# Mutating a nanobody against a phosphatase-like domain

The target was the beta-lactamase hydrolase-like protein phosphatase-like domain-containing protein from Betaproteobacteria.

Target sequence: MQITKINDLYSATGQINVDDLDQISENGFKTIICFRPQDEDKENQPKHDILKKEAKKRGLSFVSLPVIPGQVTDDNINQFSKEFSKNEQPILGYCRSGGRAKSIYQAYEQHQKN

Starting nanobody, numbered sequentially along the chain: QVQLQESGGGLVQAGDSLRLSCTTSGSGSLIIQMGWFRQAPGEEREFGASIYDGDITEYADSVKGRFTISRDNAKNTVYLQMNSLKAEDTAVYYCAANVIDFRRGGSLEIYWGQGTQVTVSS

This is the structural model for those sequences.
């Protein structure tokens, strides 16, 4: 699992599995945000409800915020802003490759400056 | 506004390669990701590949290992190298830019090219 640290409050990564959750907790993350729609990959995508249940066992919050690849919207940013302020930090965002998770934060930061 | 121009489509045989290009122009926007989508006749437009800041790439399972997205920032161009083409790759391929549009108050927008036809005969 390769994590890209954006700042002290937020990091991005690609797809996680149940086996990653201990490391995520040990690294001090408090909340996971999933940007993948469920069943984006029909055969290889871990079920979100299983990840959420297993995250809870480790004291991690799990939030779904689906983003279509290549199509970050104002609604996505508005929802992210709400979840980012509402949930315990630091937050680990993930999608398939980490790209959406990085792009969402970039757009969020740009909105904060304006 | 961002303007996108695709090129490189055509008719090829199964097993062949093609390289698509997408050149961007315009000002007043920050591009947060570029990508290629495709639409086969009678189907919905589907994600193919994206490239993000820091050259992070993403691929749909159907094209992973056969397609490579890349870019040349000096030319404002994104490429899609398509290898080992199959009949099911036949589609109109669209370049897309996901941007923060400062001329529209910083709204998130998606700009699409006009599309380029790729036809793979068996």
């Amino acid at each position: 699992m390769q994590i890209t640290k954006i700042n002290d409050l937020y990091s991005a990564t690609g797809q996680i599995n149940v086996d990653d959750l201990d490391q995520i907790s040990e690294n001090g993350f408090k909340t996971i945000i999933c940007f993948r729609p469920q069943d984006e990959d029909k055969e290889n995508q871990p079920k979100h409800d299983i990840l959420k249940k297993e995250a809870k066992k480790r004291g991690l919050s799990f939030v779904s915020l689906p983003v279509i690849p290549g199509q970050v919207t104002d609604d996505n940013i508005n929802q992210f802003s709400k979840e980012f302020s509402k949930n315990e930090q630091p937050i680990l965002g993930y999608c398939r490759s980490g790209g959406r998770a990085k792009s969402i934060y970039q757009a969020y930061e740009q909105h904060q400056k304006n | 506004q961002v303007q996108l121009q695709e090129s490189g489509g055509g008719l090829v045989q199964a097993g062949d390669s093609l390289r698509l290009s997408c050149t961007t122009s315009g000002s007043g926007s920050l591009i947060i990701q570029m990508g290629w989508f495709r639409q086969a006749p009678g189907e919905e437009r589907e994600f193919g590949a994206s490239i993000y800041d820091g050259d992070i790439t993403e691929y749909a399972d159907s094209v992973k290992g056969r397609f490579t997205i890349s870019r040349d920032n000096a030319k404002n161009t994104v490429y899609l190298q398509m290898n080992s083409l199959k009949a099911e790759d036949t589609a109109v391929y669209y370049c897309a830019a996901n941007v923060i549009d400062f001329r529209r108050g910083g709204s998130l927008e998606i700009y699409w090219g006009q599309g380029t036809q790729v036809t793979v005969s068996s």

All structures and binding outcomes here are computed predictions, with no experimental measurement behind them.

Variant 1. In the model, S107I appeared to leave the binder worse at binding the target. Ser107, in the binder's CDR3, only grazed target Asp74, and isoleucine came no closer to a real contact. Elsewhere, binder Phe37 reached target Gly70 and Gln71, and binder Asp61 formed a salt bridge with target Arg96. However, binder Ile32 lost its contact with target Val72 and its backbone hydrogen bond to Ser103, while binder Asn98 left target Gly70. These indirect losses may have outweighed the gains.

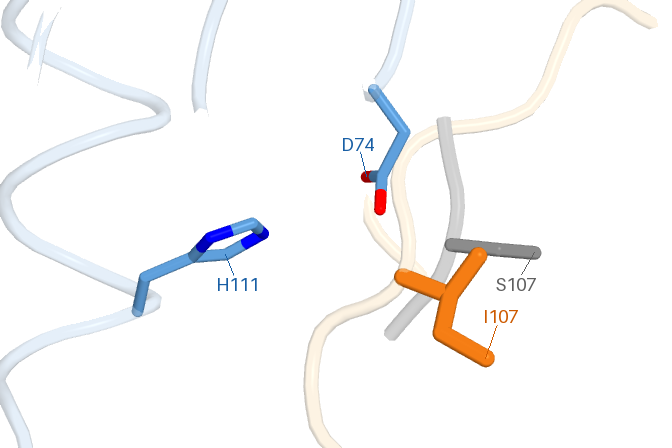
S107I beside target Asp74 and His111, with the old side chain in gray, the new one in orange and target residues in blue. These views use one predicted model apiece and draw its polar contacts as dashes; the text counts only contacts that most of the models share.

Variant 2. For I56S, the model indicated impaired binding relative to the parent sequence. Ile56, in CDR2, had rested against target Ser97, whereas the smaller, polar serine merely brushed target Gly99. A new contact between binder Phe37 and target Gln71 did not compensate. The likely lesson was that this position needed enough nonpolar bulk to reach the target's loop.

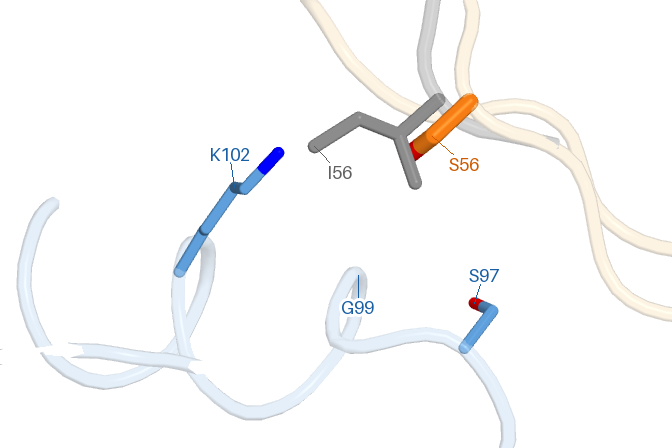
I56S with target Ser97, Gly99 and Lys102.

Variant 3. The F102Y variant was predicted to bind about as strongly as the parent sequence, which was kept. Phe102, in CDR3, lay against target Gln110, and tyrosine touched that residue only lightly. The added hydroxyl found no hydrogen-bonding partner, yet the looser contact carried no clear cost, suggesting some tolerance here.

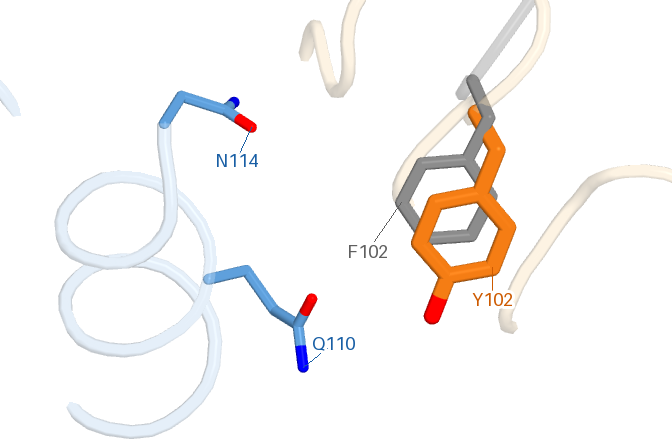
F102Y with target Gln110 and Asn114.

Variant 4. With I100D, interaction with the target was predicted to be strongly disfavoured. Ile100, in CDR3, had covered Ala107 and Gln110 on a target helix, and with aspartate the binder could no longer be placed reliably. A carboxylate is costly to strip of water, and the methyl group of an alanine offers nothing in return. This site probably required a nonpolar side chain.

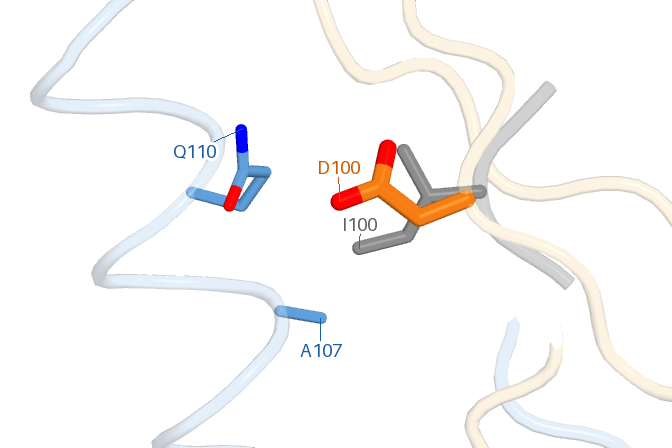
I100D laid onto the parent's pose, with target Ala107 and Gln110.

Variant 5. Y52I+E58W+G106Y greatly weakened predicted binding, and no dependable complex emerged. In the parent's CDR2, Tyr52 lay over target Gly99 and Arg100, while Glu58 formed salt bridges with target Arg96 and Arg100. In CDR3, the backbone of Gly106 hydrogen-bonded to target His111. Removing both an aromatic ring and a negative charge beside the arginines was a plausible cause, although the three mutations could not be judged separately.

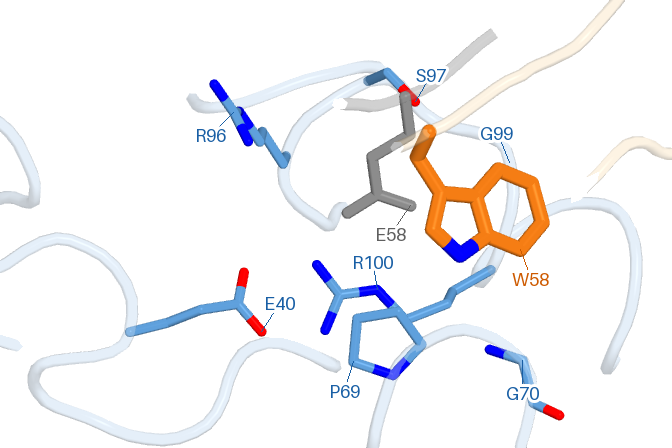
E58W amid target residues including Glu40, Arg96, Ser97 and Arg100.

Variant 6. By the model's estimate, G54F+Y59K+G106Y left the binder holding the target less tightly. In CDR2, Phe54 skimmed target Lys102 just as glycine had, and Lys59 kept the backbone hydrogen bond to target Arg96. Tyr106 kept its backbone bond to target His111 and added contact with Asn114, while binder Ile56 reached target Lys102. These retained and added contacts did not explain the decline. A lysine near an arginine might have been unfavourable, but that mutation was not isolated.

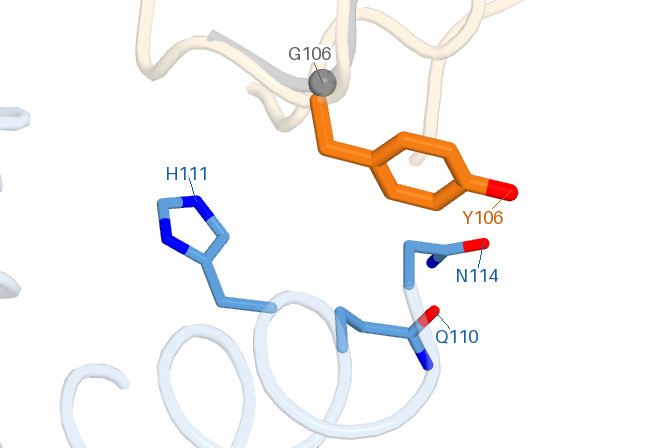
G106Y with target Gln110, His111 and Asn114.

Variant 7. In the model, E58I+N98Q+I110Q appeared to make the binder far worse at binding, with no trustworthy placement on the target. Besides the salt bridges of binder Glu58, the mutations affected two CDR3 contacts. Asn98 had fitted against target Gly70, Gln71 and Val72, hydrogen-bonding to the Val72 backbone, and Ile110 had leaned on target Gln71. Glutamine carries the same amide as asparagine one carbon farther out, which could have spoiled that bond, though any of the mutations might have contributed.

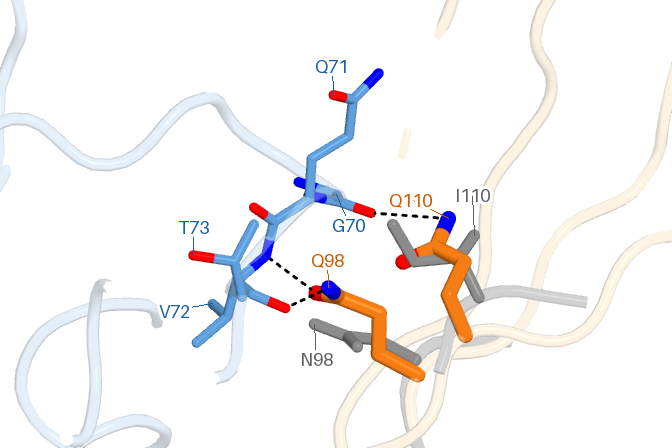
N98Q and I110Q with target Gly70, Gln71, Val72 and Thr73.

Variant 8. For I32L, the model indicated improved binding, and this variant became the parent sequence. Ile32, in CDR1, had contacted target Val72, Ser103 and Gln106, with a backbone hydrogen bond to Ser103. Leucine retained only the Gln106 contact, so the contacts did not account for the gain. Leucine is similarly hydrophobic but branches farther from the backbone, and that shape may have been easier to accommodate.

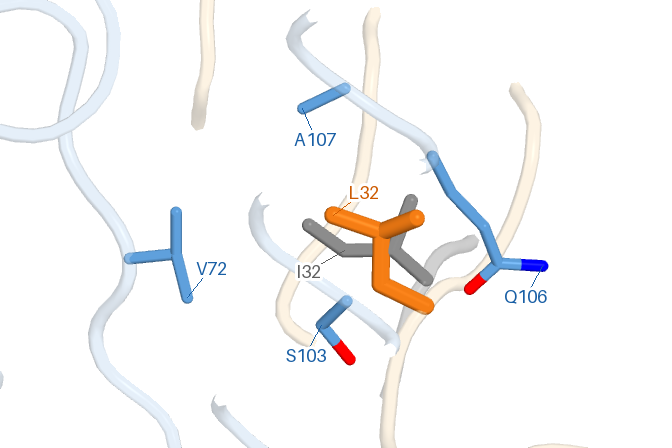
I32L with target Val72, Ser103, Gln106 and Ala107.

Variant 9. The I56Q+E58T+S107N variant was predicted to bind far less strongly than the new parent sequence, and its position on the target was uncertain. Binder Ile56 had supplied nonpolar contact with target Ser97, and binder Glu58 had paired with target Arg96 and Arg100. Binder Ser107 had hardly engaged target Asp74. The two CDR2 mutations were therefore the likelier causes, since neutral polar side chains supplied neither the hydrophobic surface nor the charge.

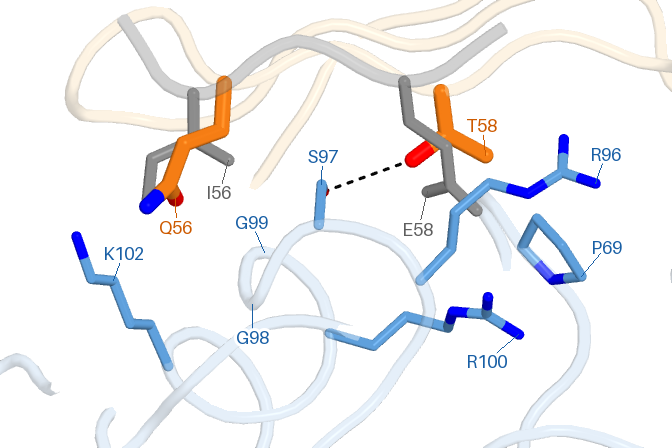
E58T and I56Q near target Arg96, Ser97, Gly99 and Arg100.

Variant 10. With S107R, interaction with the target was predicted to be essentially unaffected, and the parent sequence stayed. Arginine might have been expected to pair with target Asp74, but it made only the same glancing contact as serine. Placing opposite charges near each other did not guarantee a salt bridge. Together with variant 1, this suggested that binder position 107 offered little direct grip and accepted a flexible polar residue more readily than isoleucine.

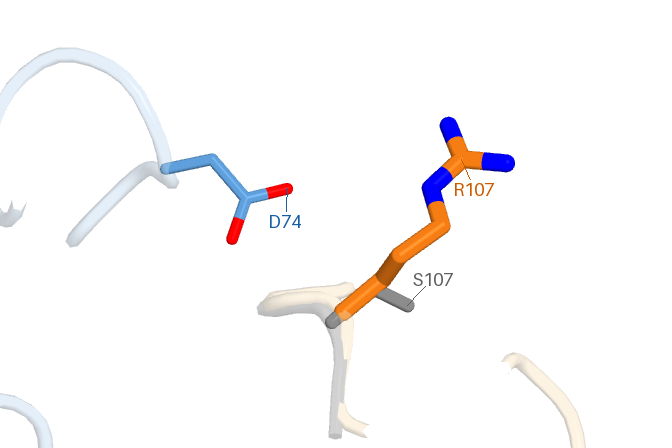
S107R beside target Asp74.

Variant 11. L30F+Y52F+I100V improved predicted binding, and all three mutations were carried into the parent sequence. In CDR1, Leu30 had made no consistent contact, whereas Phe30 lay against target Gln106 and Gln110. Binder Phe52 kept the tyrosine's contacts with target Gly99 and Arg100 and added Ser103, while binder Val100 still covered target Ala107 and Gln110. Binder Leu32 also reached target Val72 and Ala107, and binder Phe37 reached target Gly70.

There were losses too: binder Asp53 gave up a backbone hydrogen bond to target Lys102, binder Glu58 its salt bridge with target Arg96, and binder Asn98 its contact with target Gly70. Broader nonpolar coverage of the target helix plausibly outweighed these, but no single mutation could be credited.

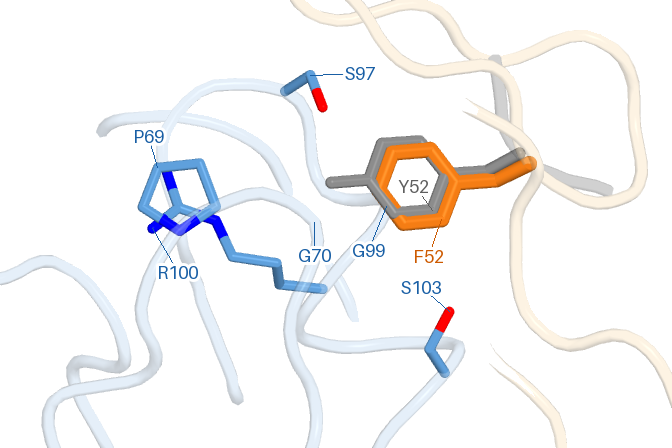
Y52F amid target residues including Gly99, Arg100 and Ser103.

Variant 12. By the model's estimate, L32K+Y59W+G106D left the binder holding the target much less tightly, without a well-defined complex. Binder Leu32 had by then nestled among target Val72, Ser103, Gln106 and Ala107, an uncharged patch with no acidic partner for lysine. Binder Tyr59 and Gly106 had bonded to target Arg96 and His111 through their backbones. Burying a charge at position 32 was thus a reasonable suspect, though the other mutations could have distorted those backbones.

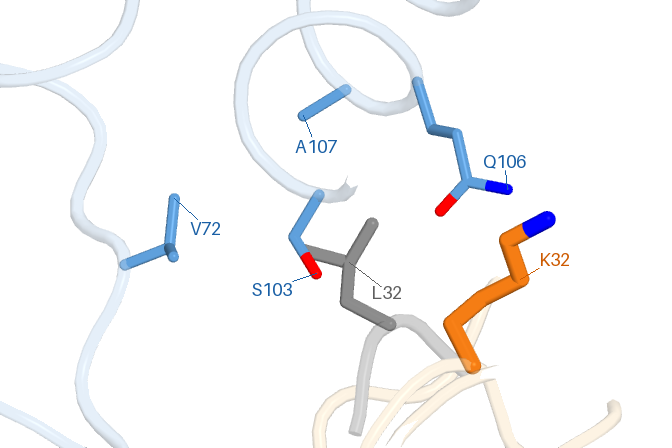
L32K laid onto the parent's pose, with target Val72, Ser103, Gln106 and Ala107.

Variant 13. In the model, F30T+E58W+N98L appeared to leave the binder far worse at binding, and no convincing arrangement was found. Threonine lacked the broad ring that binder Phe30 had laid on target Gln106 and Gln110. Tryptophan could not replace the salt bridge from binder Glu58 to target Arg100. Leucine resembled binder Asn98 in size but had no amide to offer the backbone of target Val72. Each mutation had a plausible cost, and their shares remained unknown.

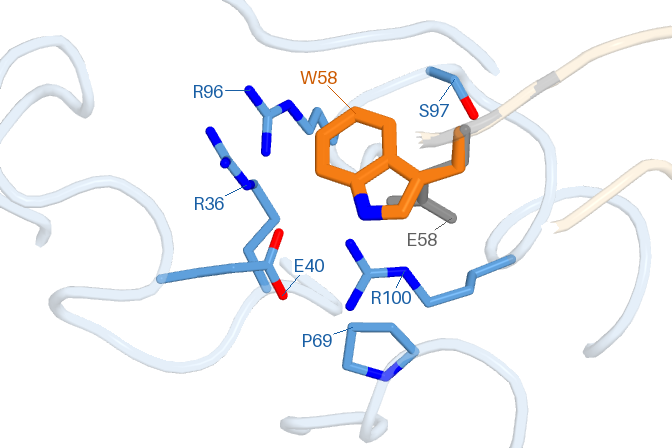
E58W laid onto the parent's pose, near target Glu40, Arg96, Ser97 and Arg100.

Variant 14. For L32F+I56F+S107L, the model indicated severely impaired binding. Binder Phe32 kept target Val72, Ser103 and Ala107 but lost Gln106. Binder Phe56 stayed on target Gly99 and exchanged Ser97 for Lys102, while binder Leu107 made firmer contact with target Asp74. Binder Thr57 gained a backbone hydrogen bond to target Ser97, and binder Phe47 left target Gly70. These modest exchanges did not explain so large a decline, although the bulkier side chains may have strained the fit.

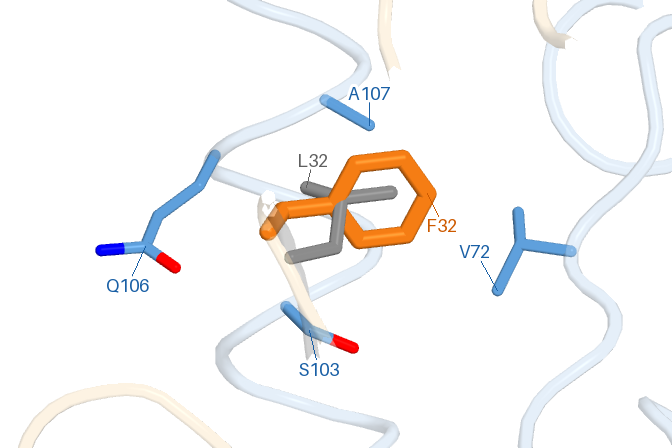
L32F with target Val72, Ser103, Gln106 and Ala107.

Variant 15. The G106N variant was predicted to bind about as strongly as the parent sequence and was not carried forward. Binder Asn106 preserved glycine's backbone hydrogen bond to target His111, as tyrosine had in variant 6. The interaction seemed to depend on the main chain, with the new amide side chain adding nothing evident.

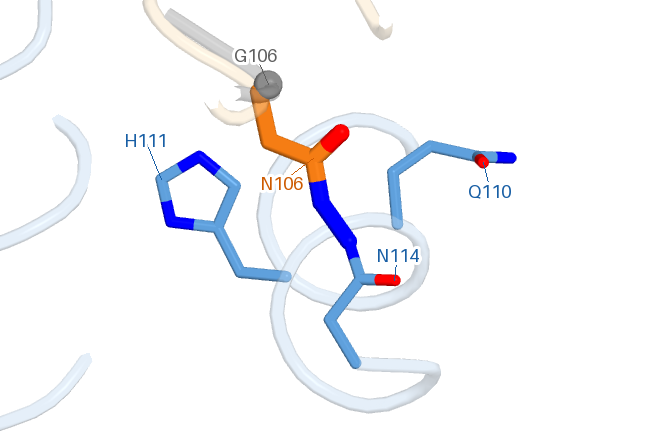
G106N with target Gln110, His111 and Asn114.

Variant 16. With T57V, interaction with the target was predicted to be largely unaffected, so the parent sequence was retained. Threonine and valine at this CDR2 position both made only marginal contact with target Ser97. The two have nearly the same shape, and exchanging a hydroxyl for a methyl group probably mattered little so far from close contact.

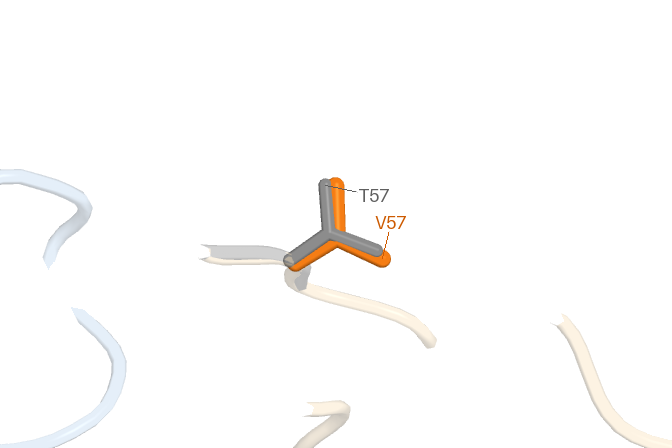
T57V, with no target residue near enough to be drawn.

Variant 17. L32S+D53G+I110G sharply weakened predicted binding and left the binder without a reliable placement. In the parent sequence, CDR2 residue Asp53 formed a salt bridge with target Lys102 and a hydrogen bond with Gln106. Binder Leu32 filled the patch around target Val72 and Ala107, and binder Ile110 rested on target Gln71. The mutations trimmed side chains in all three CDRs, and the two glycines may also have loosened the loops. No individual loss could be singled out.

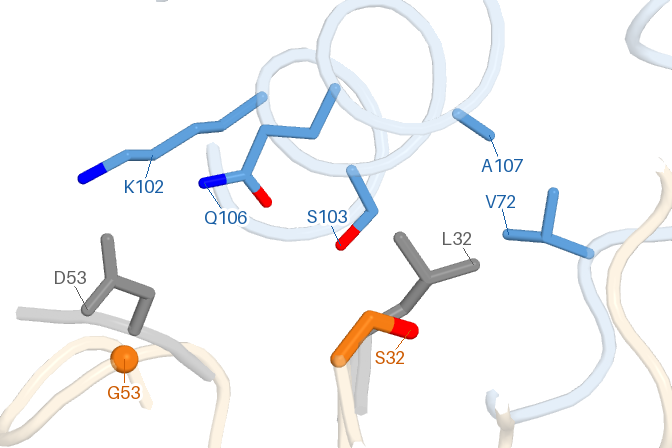
L32S and D53G laid onto the parent's pose, with target Val72, Lys102, Ser103, Gln106 and Ala107.

Variant 18. By the model's estimate, I56H+T57S+E58Y left the binder holding the target far less tightly, with its orientation unresolved. Binder Ile56 had contacted target Ser97 and Gly99, and binder Glu58 had lain against target Arg96 and paired with Arg100. Binder Thr57 had contributed little. Every variant lacking Glu58 had fared very poorly, which suggested that its charge mattered despite the nearby negative charge of target Glu40. It had, however, always been mutated alongside other residues.

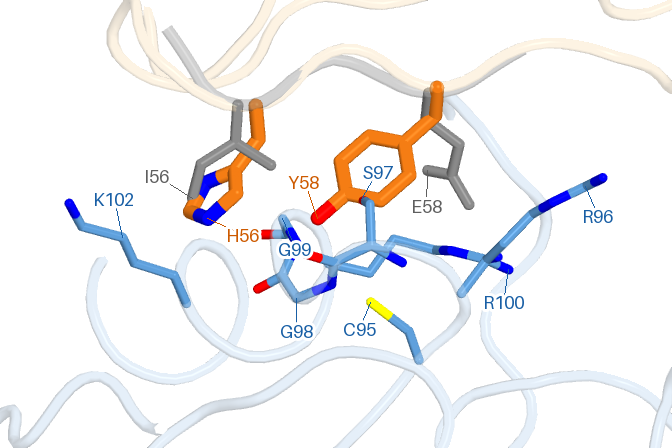
E58Y and I56H laid onto the parent's pose, near target Arg96, Ser97, Gly99 and Arg100.

Variant 19. In the model, L32D appeared to make the binder far worse at binding, and no credible complex was obtained. Aspartate replaced the leucine that had sat among target Val72, Ser103, Gln106 and Ala107, presumably removing hydrophobic contact and forcing a charge into an uncharged patch. This single mutation showed that position 32 was sensitive in its own right, consistent with the combinations that had placed lysine or serine there.

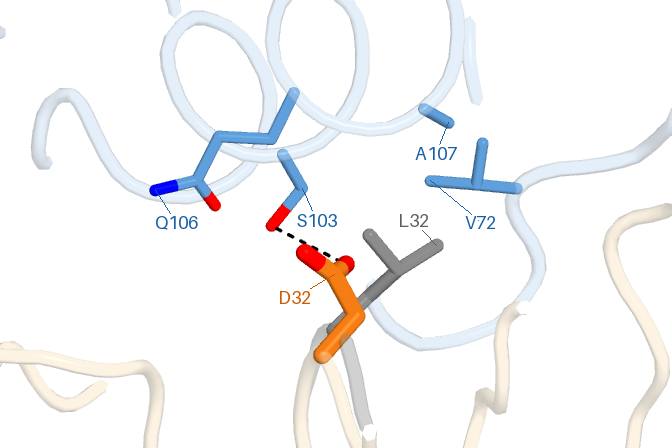
L32D laid onto the parent's pose, with target Val72, Ser103, Gln106 and Ala107.

The best design overall was variant 11, which differed from the starting nanobody by L30F+I32L+Y52F+I100V. It was predicted to bind far better than the start, and its interface was modelled with confidence.

Final sequence: QVQLQESGGGLVQAGDSLRLSCTTSGSGSFILQMGWFRQAPGEEREFGASIFDGDITEYADSVKGRFTISRDNAKNTVYLQMNSLKAEDTAVYYCAANVVDFRRGGSLEIYWGQGTQVTVSS

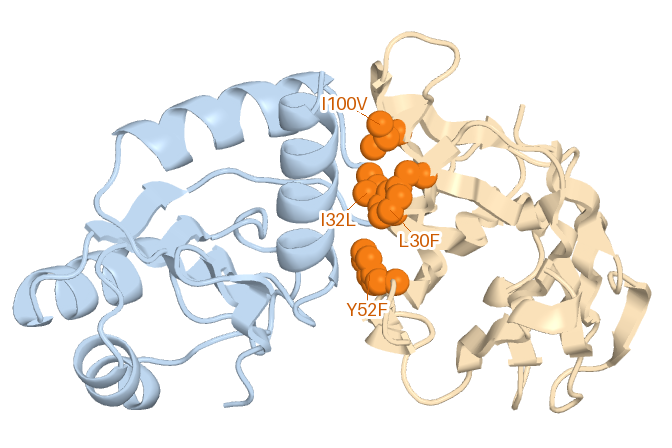
The whole final complex, with the target in pale blue, the binder in pale orange and the side chains that differ from the start as orange spheres.

The predictions favoured a binder that covered target Val72 and the helix face of Ser103, Gln106, Ala107 and Gln110 with well-fitted nonpolar side chains. The clearest evidence supported leucine at binder position 32 and an aliphatic residue, valine or isoleucine, at 100. Phenylalanines at 30 and 52 extended this coverage, although they were introduced only together with Val100. Isoleucine at 56 suited target Ser97 and Gly99, and position 102 accepted either phenylalanine or tyrosine.

Around this core, the predictions favoured acidic partners for the target's basic residues: binder Asp53 for Lys102, Glu58 for Arg100 and Asp61 for Arg96. Along the target stretch from Pro69 to Ile77, the best design kept binder Asn98 for its hydrogen bond to the Val72 backbone, supported by Gln33, Phe37, Phe47, Leu108 and Ile110. These assignments rested on modelled contacts and, for some, on combined mutations, so they were less certain. Binder positions 59 and 106 contributed mainly through their backbones, and the mutations tried at 57 and 107 brought no predicted gain.

The changes to avoid, according to the predictions, were aspartate at binder position 32 or 100, serine at 56, isoleucine at 107 and, probably, any loss of the acid at 58. Extra bulk or additional contacts were not enough by themselves: the modelled target preferred close-fitting hydrophobic side chains on its uncharged surface, with the binder's acidic residues kept beside its arginines and lysine.